# Fitting an antibody Fv to a cyanobacterial NfeD-like domain

A surface that mixes arginines with exposed aromatic and aliphatic side chains poses a double problem: a binder has to cover the greasy parts without stranding the charges beside them. That was the situation on this NfeD-like C-terminal domain-containing protein from Cyanobacteriota. Structures and binding changes alike came from computational prediction, and nothing was measured at the bench.

Target: MTNTLATPKRITLFDHPGIAEVVRVISSTERGRVKFKASFWPARFYHPSQSDDCVLPTEQVTVVGIDGITLLVMPIHASAQIA

Starting Fv: VH: QVQLVQSGAEVKKPGSSVKVSCKASGGTYGNYILGWVRQAPGQGLEWVGSVIFVFDKTNYARKFQGRVTITADKSSNIAYMELTSLRFEDTAVYYCARLAEYDSDDDDDYDRLFIFVWGQGTTVTVSS VL: QSALTQPPSASGSPGQSVTISCTGTYNDIGDYDYISWYQQHAGKVPKLMIFEVSKPASGVPDRFSGSKSGNTASLTVSGLQAEDEADYYCSSYVDSDQIFVFGGGTKLTVL

Structure prediction before any mutation:
């Protein structure tokens, strides 16, 4: 395990991740936008992706933190797929 | 309509502190980014820092890191900027500014952040 | 100093066009569309003219236009008028510092 899993100082992780609605597609290469807590935010995946994975408008994501003004999100199904 | 009303002018000695207030009328801070901007006499505009109220997240320009604290009281709709260890070069007009997206009926136009409303400014003079 | 570089001055005669540049130190301009332009007359609070690179603020004449190319944003004032004489500032979100910053400002003189 490398130290790549450590939280960089510029990133703040939330103690209680929330759910946001995607309003502009989020992909591994481009920021999208989400509606979260009655406002709109730029958003990117917290973990980098190697493929064409994206989350489309109207779908939901888990908001796990923030980097400056950009929300850090994860696909909702990432943890639910293990069962 | 949202207006930002700031506290009155301050005259301070070097080494002291100043705390400027910014009250929103006609709205709340809950979903906004509030920025603080200063302008020294004859000089340009300079970001001091900002707060994202919903996340209680502040960011300060490197020049002010360690000397500035931005806080907000959501219940009163008042934000504060405190600057410590004042120097003569801190003499400036200090503005608060609300960064907000427009509330639009067109869902495809939600990709915006900009300064929309400026406070009237608070003159801080650092003089011995 | 500012991470955004503007020429300190610009000038033009009435009816001409003037373009003011704003160049980032890093790829700050190219990373986000949060570029805005502010006009400030002497002794006044700054006024938003252009947001999101090229969108005019409410009540701003069409002769004010904005664009970007690479790490440089541009404000063009066409059909120059006497009241356009003012200081102009660009602003952008700088990801490396996690803040918005202003350019150094450009004093526009109408000859």
């Amino acid at each position: 395990m490398t130290n790549t899993l450590a939280t960089p100082k510029r990133i703040t992780l939330f103690d209680h991740p929330g759910i946001a609605e995607v309003v502009r597609v989020i992909s591994s290469t481009e920021r999208g936008r989400v509606k979260f807590k009655a406002s709109f935010w730029p958003a990117r995946f917290y973990h980098p992706s190697q493929s064409d994975d994206c989350v489309l408008p109207t779908e939901q994501v888990t908001v796990v933190g923030i980097d400056g003004i950009t929300l850090l999100v994860m696909p909702i199904h990432a943890s639910a797929q293990i069962a | 309509q949202v207006q930002l009303v700031q506290s009155g002018a301050e005259v301070k000695k070097p080494g002291s502190s100043v705390k400027v207030s910014c009250k929103a009328s006609g709205g709340t801070y809950g979903n906004y980014i509030l920025g603080w901007v200063r302008q020294a006499p004859g000089q340009g505009l300079e970001w001091v820092g900002s707060v994202i109220f919903v996340f209680d997240k502040t960011n300060y320009a490197r020049k002010f890191q360690g000397r500035v604290t931005i806080t907000a009281d959501k219940s009163s709709n008042i934000a504060y900027m405190e600057l410590t260890s004042l120097r003569f070069e801190d003499t400036a007009v200090y503005y608060c500014a609300r960064l907000a997206e427009y509330d639009s009926d067109d869902d495809d136009d939600y990709d915006r952040l900009f300064i929309f409303v400026w406070g009237q400014g608070t003159t801080v003079t650092v003089s011995s | 100093q500012s991470a955004l570089t503007q020429p300190p001055s610009a000038s033009g005669s009435p009816g001409q066009s003037v373009t003011i540049s704003c160049t980032g130190t890093y790829n700050d301009i190219g990373d986000y569309d949060y570029i805005s332009w502010y006009q400030q007359h002497a002794g006044k609070v700054p006024k938003l003219m252009i947001f999101e690179v090229s969108k005019p603020a409410s009540g701003v004449p069409d002769r004010f236009s904005g664009s970007k190319s690479g790490n440089t944003a541009s404000l063009t004032v066409s059909g120059l008028q006497a009241e356009d004489e003012a200081d102009y500032y660009c602003s952008s979100y700088v990801d490396s510092d996690q803040i918005f910053v202003f350019g150094g400002g450009t004093k526009l003189t109408v000859l």

Numbering is sequential along each chain. Binder residues carry VH or VL, and all others belong to the target. At the start, CDR-H2 covered Trp41, with VH Phe55 also against Phe14, Phe36, Lys37, Ile66 and Leu71. In CDR-H3, VH Glu101 paired with Arg33, and VH Asp111 with Arg24 and Arg33. VL reached Arg10, Arg31 and Ile69. Each round was compared with the parent, the best design up to that point.

## Round 1: VH p.Lys57Arg + p.Tyr110Gln

The pair ranked worse and was dropped. In CDR-H2, VH Lys57 had only grazed Thr12, whereas arginine hydrogen-bonded to it and to the Lys9 and Arg10 backbone, and leaned on Ile66. However, VH Gln110 gave up the tyrosine's packing on Phe40, the Fv shifted, and VL lost hydrogen bonds to Arg33 and Ile69. Those losses apparently outweighed the gains.

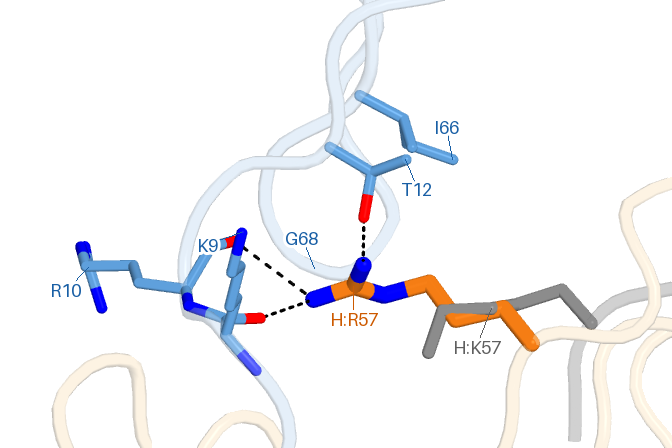
VH p.Lys57Arg near Lys9, Arg10, Thr12 and Ile66, with the old side chain gray, the new one orange and target residues blue. In every panel, a dashed line is a polar contact in that particular model; the text goes by what most predictions agree on, which may be fewer bonds.

## Round 2: VH p.Asn31Pro + p.Phe53Ile + p.Asp103Tyr

This combination ranked better and became the parent. In CDR-H1, VH Asn31 had brushed Lys37 through Ser39; proline instead packed on Trp41, a natural partner for its nonpolar ring. VH position 103 went from no lasting contact to a tyrosine lying against Arg24 and Arg33. VH position 53 stayed off the target. The pose moved, and VH Asp111 traded Arg33 for Arg31. Either new ring could explain the gain.

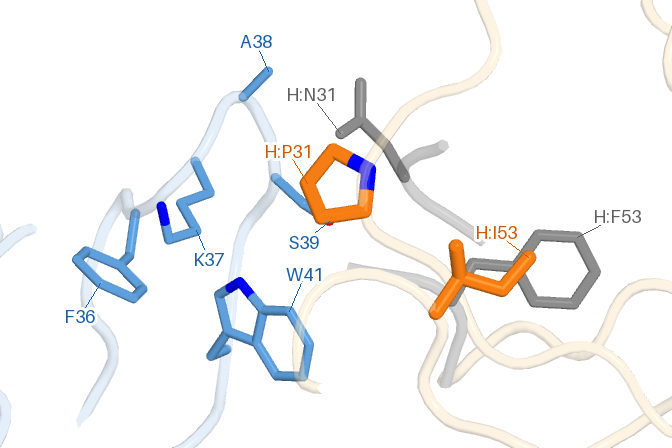
VH p.Asn31Pro + p.Phe53Ile with Lys37, Ser39 and Trp41.

## Round 3: VH p.Asp56Gly + p.Asp109Tyr

The result ranked worse, so the parent stayed. Neither aspartate had held the target, nor did the glycine, while VH Tyr109 added packing on Val23, Arg33 and Phe40. The contacts don't explain the decline, though glycine may have loosened CDR-H2.

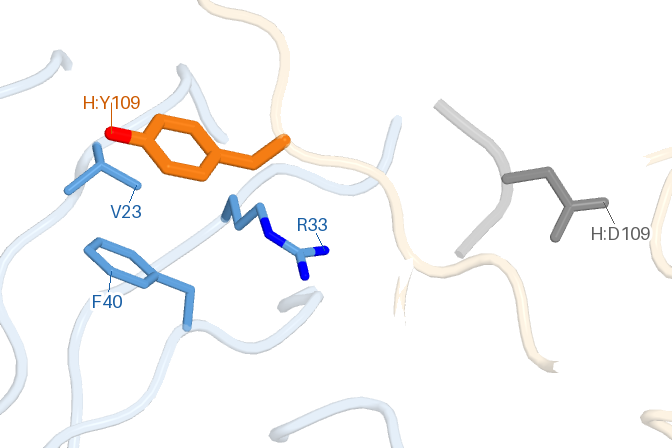
VH p.Asp109Tyr with Val23, Arg33 and Phe40, the old binder overlaid on the new pose.

## Round 4: VH p.Asp105Gln + p.Asp111Gln

Neutralizing these CDR-H3 acids ranked worse and was not kept. VH position 105 went from skimming Arg24 to packing on Val23 and Phe40, with a backbone hydrogen bond to Arg33. But VH Gln111 lost the Arg31 salt bridge, and in the shifted pose VH Glu101 let go of Arg33. Neutral amides seemed poor substitutes for charge pairing.

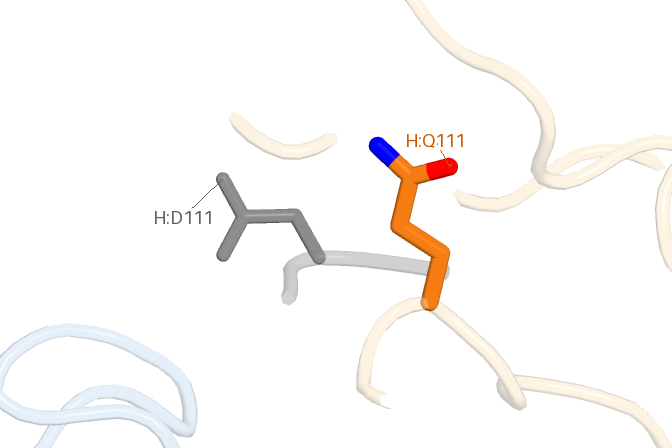
VH p.Asp111Gln, the old binder overlaid on the new pose, with no target residue near enough to draw.

## Round 5: VH p.Ile52Trp + p.Tyr103Lys

This variant ranked far worse and was discarded. VH Ile52 had rested on Trp41, and VH Tyr103 on Arg24 and Arg33, but now no reliable pose emerged. Crowding by the indole or repulsion between lysine and the arginines were both possible causes.

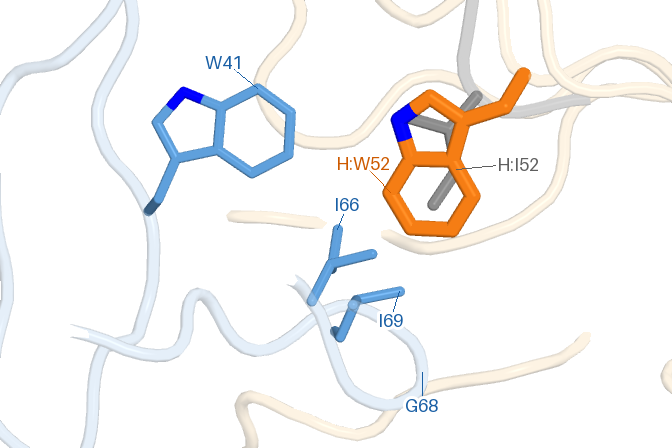
VH p.Ile52Trp with Trp41, Ile66, Gly68 and Ile69.

## Round 6: VH p.Ile52Leu + VL p.Gln98Glu

These conservative changes ranked far worse, leaving the parent in place. VH Leu52 kept Trp41 and added Ile69, and in CDR-L3 the glutamate turned a glancing contact with Arg10 into a salt bridge. Yet the Fv moved, breaking the VH Glu101 bridge to Arg33 and the VL Asp95 backbone bond to Arg10. The local gains may have cost the wider fit.

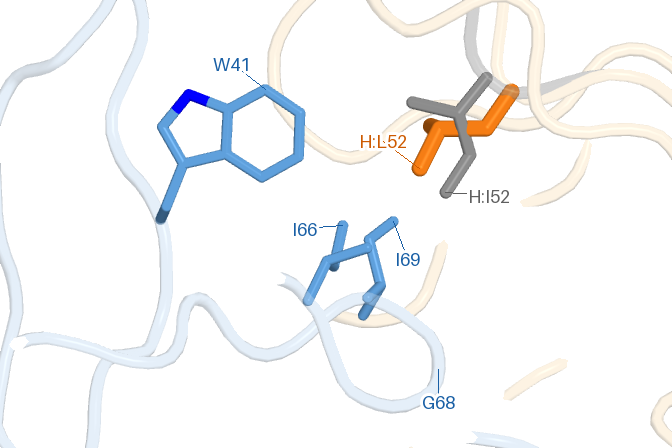
VH p.Ile52Leu beside Trp41, Ile66 and Ile69.

## Round 7: VH p.Asp109Tyr + VL p.Tyr32Ile

The pair ranked better and was carried forward. Where the aspartate had made no stable contact, VH Tyr109 packed on Thr29 and hydrogen-bonded to its backbone. VL position 32, in CDR-L1, was unengaged before and after. Elsewhere, VH Tyr29 gained a backbone-to-backbone hydrogen bond with Phe40, and VH Ile52 reached Ile69. The same tyrosine had lost in round 3, so its companion change evidently mattered in at least one of these rounds.

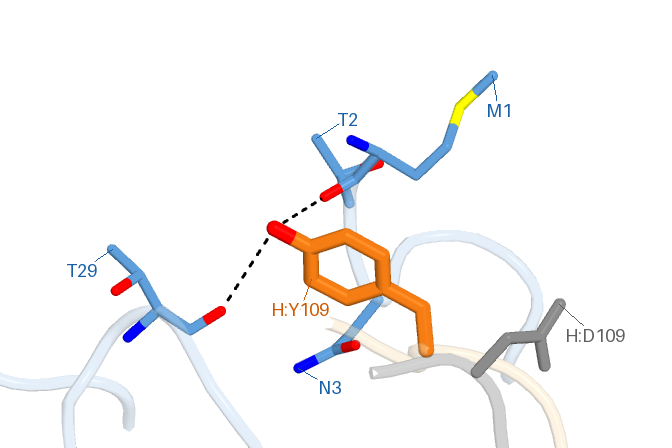
VH p.Asp109Tyr with Thr29 and Met1 through Asn3, the old binder overlaid on the new pose.

## Round 8: VH p.Tyr110Thr + VL p.Ser96Asp

The ranking was essentially unchanged, and the parent was retained. VH position 110 now bonded to Arg31 through its backbone, which threonine did equally well. VL Asp96, like the serine, only grazed Arg10. VH Tyr109 gained Arg44, while VH Glu101 lost a bridge to Arg31 and some packing slipped elsewhere.

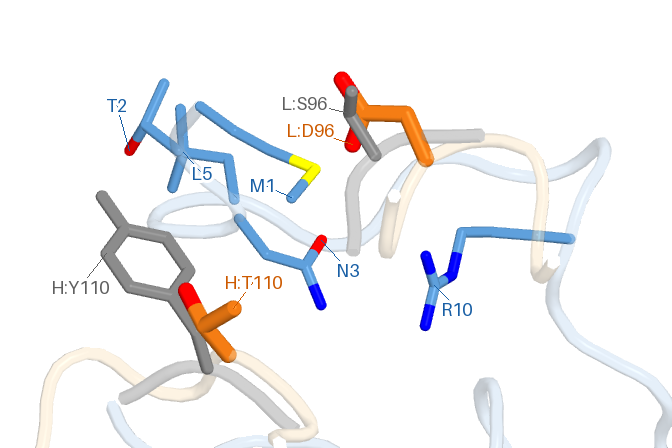
VH p.Tyr110Thr + VL p.Ser96Asp with Arg10 and residues of the target's N-terminus.

## Round 9: VH p.Tyr29Pro + p.Ile33Glu + VL p.Ser96Arg

Together these ranked far worse and were rejected. VH Pro29 still touched Phe40 but lost the backbone hydrogen bond, consistent with proline's missing amide hydrogen and restricted geometry. VH Glu33 largely abandoned Ile69, a nonpolar neighbor better suited to the original isoleucine. VL Arg96 remained marginal at Arg10. The CDR-H1 changes were the likelier culprits.

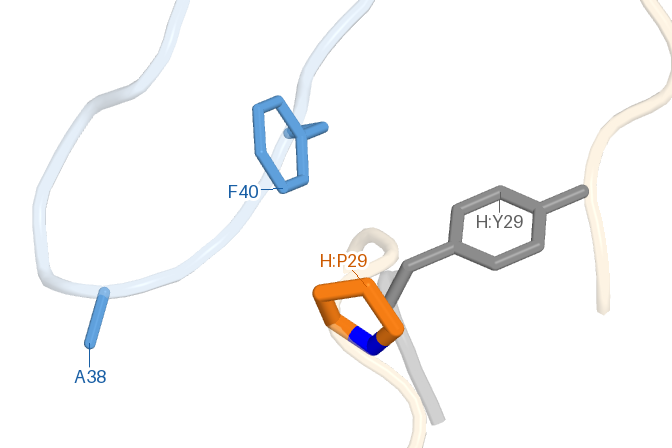
VH p.Tyr29Pro next to Ala38 and Phe40.

## Round 10: VH p.Tyr103Arg + p.Asp111Tyr

Far worse was the ranking here, and neither change was kept. In the parent, VH Asp111 bridged to Arg31, packed on Ile69, and hydrogen-bonded to Thr70 and the Ile69 backbone. Tyrosine did none of this. VH Arg103 left Arg33 and merely brushed Phe40, and VH Glu101 lost Arg31 and Arg33 as the pose shifted. A more positive loop probably suited this basic patch badly.

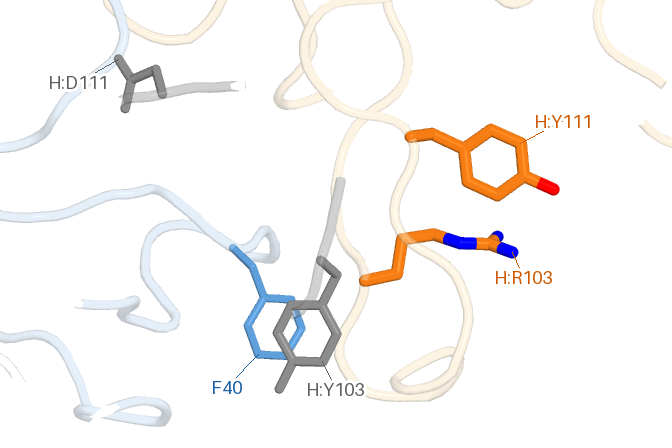
VH p.Tyr103Arg + p.Asp111Tyr with Phe40, the old binder overlaid on the new pose.

## Round 11: VH p.Tyr109Asp + p.Asp111Ser

The parent stood, as this pair ranked worse. Restoring VH Asp109 surrendered Thr29 for a faint touch on Arg31. VH Ser111 kept the Ile69 packing but neither the salt bridge nor the hydrogen bonds, and VH Tyr29 lost its bond to Phe40. An acid two positions away apparently could not stand in for VH Asp111.

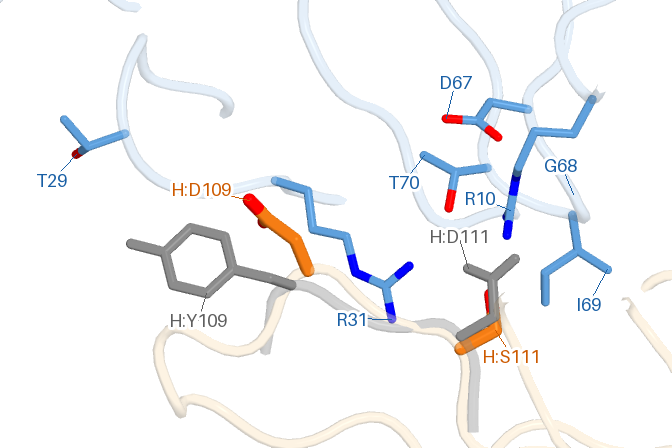
VH p.Tyr109Asp + p.Asp111Ser with Thr29, Arg31, Ile69 and Thr70.

## Round 12: VH p.Pro31Asn + VL p.Ile32Ser

This design ranked far worse and went no further. VH Asn31 hydrogen-bonded to the Lys37 backbone in place of proline's packing on Ser39 and Trp41. VL position 32 still had no lasting contact. The Fv shifted, losing the VH Tyr29 bond to Phe40 and the VH Glu101 salt bridges. That suggested proline helped seat CDR-H1, although the serine may have contributed to the drop.

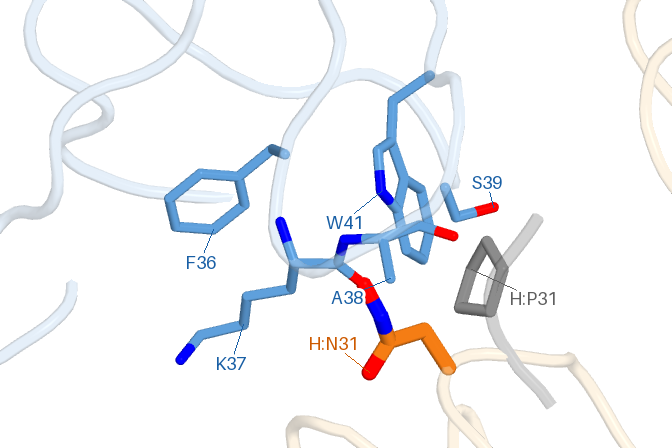
VH p.Pro31Asn with Lys37, Ser39 and Trp41, the old binder overlaid on the new pose.

## Round 13: VH p.Tyr32Leu + VL p.Asp31Tyr

These changes ranked better, giving a new parent. Neither position held the target before or after, so any effect was presumably indirect. VH Tyr29 gained packing on Arg33, VH Tyr109 reached Arg44, and VH Asp107 bridged to Arg31, while CDR-H3 gave up some backbone hydrogen bonds to Arg24 and Arg31.

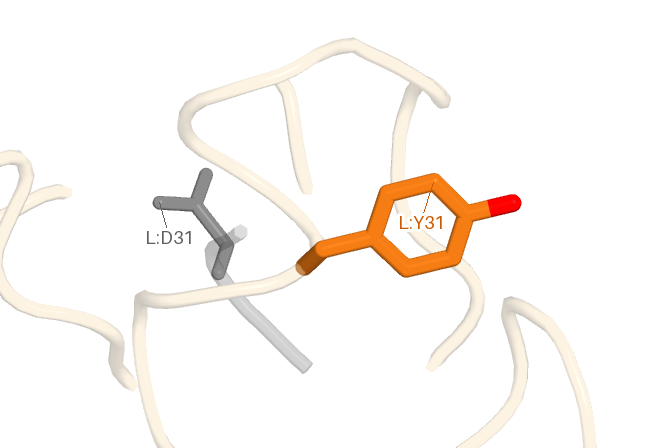
VL p.Asp31Tyr, the old binder overlaid on the new pose, with no target residue within drawing range.

## Round 14: VH p.Phe55His + p.Tyr103Arg

The variant ranked far worse and was set aside. No dependable pose remained. VH Phe55 had filled the hydrophobic patch around Phe14, Phe36 and Trp41, where a smaller, polar histidine would probably fit poorly. VH Tyr103 had packed on Arg24 and Arg33 and bonded to the Arg31 backbone, so the arginine could share the blame.

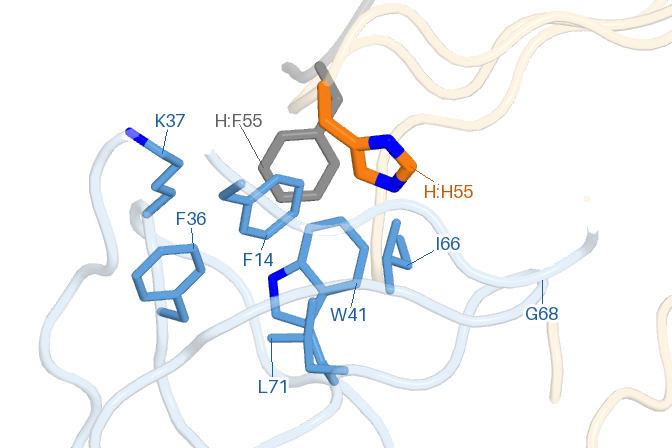
VH p.Phe55His with Phe14, Phe36, Trp41, Ile66 and Leu71, the variant overlaid on the earlier pose.

## Round 15: VH p.Lys57Leu + p.Tyr103Lys

This pair ranked about level with the parent and was not adopted. VH Leu57 only skimmed Ile66, where lysine had packed. VH Lys103 lost the tyrosine's contacts and sat near the like-charged Arg24, while VH Asp105 and VH Asp107 lost their salt bridges. The contacts don't explain this tolerance, but it hinted that tryptophan was the larger problem in round 5.

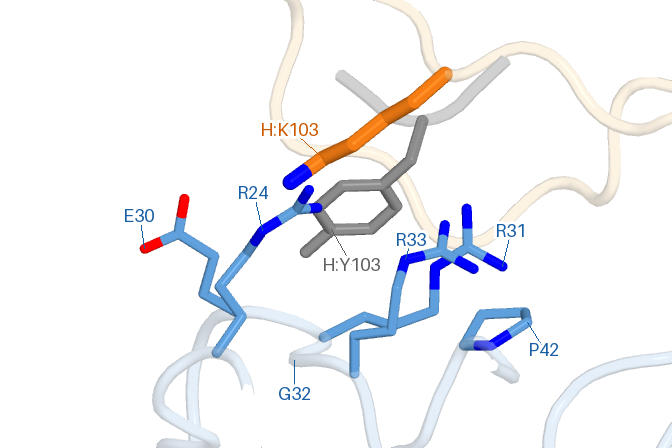
VH p.Tyr103Lys among Arg24, Arg31 and Arg33.

## The resulting design

The round 13 design was the best overall, ranking far better than the start, with a confidently predicted interface. It carried VH p.Asn31Pro + p.Tyr32Leu + p.Phe53Ile + p.Asp103Tyr + p.Asp109Tyr and VL p.Asp31Tyr + p.Tyr32Ile.

Final Fv: VH: QVQLVQSGAEVKKPGSSVKVSCKASGGTYGPLILGWVRQAPGQGLEWVGSVIIVFDKTNYARKFQGRVTITADKSSNIAYMELTSLRFEDTAVYYCARLAEYYSDDDDYYDRLFIFVWGQGTTVTVSS VL: QSALTQPPSASGSPGQSVTISCTGTYNDIGYIDYISWYQQHAGKVPKLMIFEVSKPASGVPDRFSGSKSGNTASLTVSGLQAEDEADYYCSSYVDSDQIFVFGGGTKLTVL

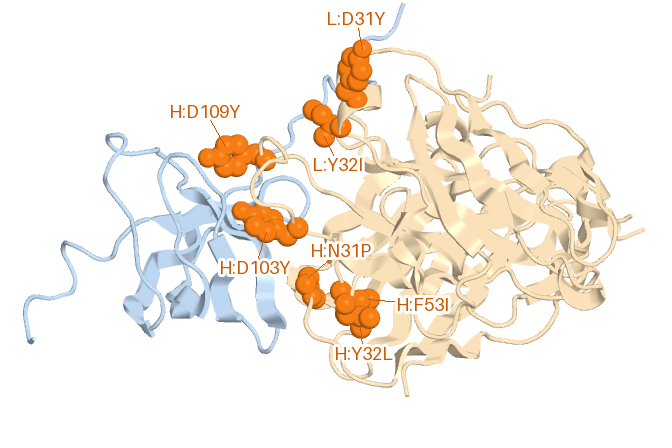
The final complex, with the target pale blue, the binder pale orange and side chains that differ from the start as orange spheres.

## What this target wants

The predictions favored an interface carried by VH, though no change was tested alone. The hydrophobic face suited nonpolar side chains: VH Phe55 in the Phe14/Phe36/Trp41 patch, VH Pro31, Ile52 and Val54 on Trp41, and VH Ile33 on Ile69. VH Tyr29 added a backbone hydrogen bond to Phe40.

The arginines favored CDR-H3 acids, especially VH Asp111 at Arg31 and VH Glu101 at Arg33, supported by VH Asp105 and Asp107. Tyrosines at VH 103 and 109 supplied packing and hydrogen bonds, although VH 103 tolerated lysine in one pairing.

The predictions argued against replacing VH Asp111 or VH Ile52, putting polar residues on the hydrophobic face, and placing proline at VH 29 or arginine at VH 103. New contacts often failed to pay when the established salt bridges broke.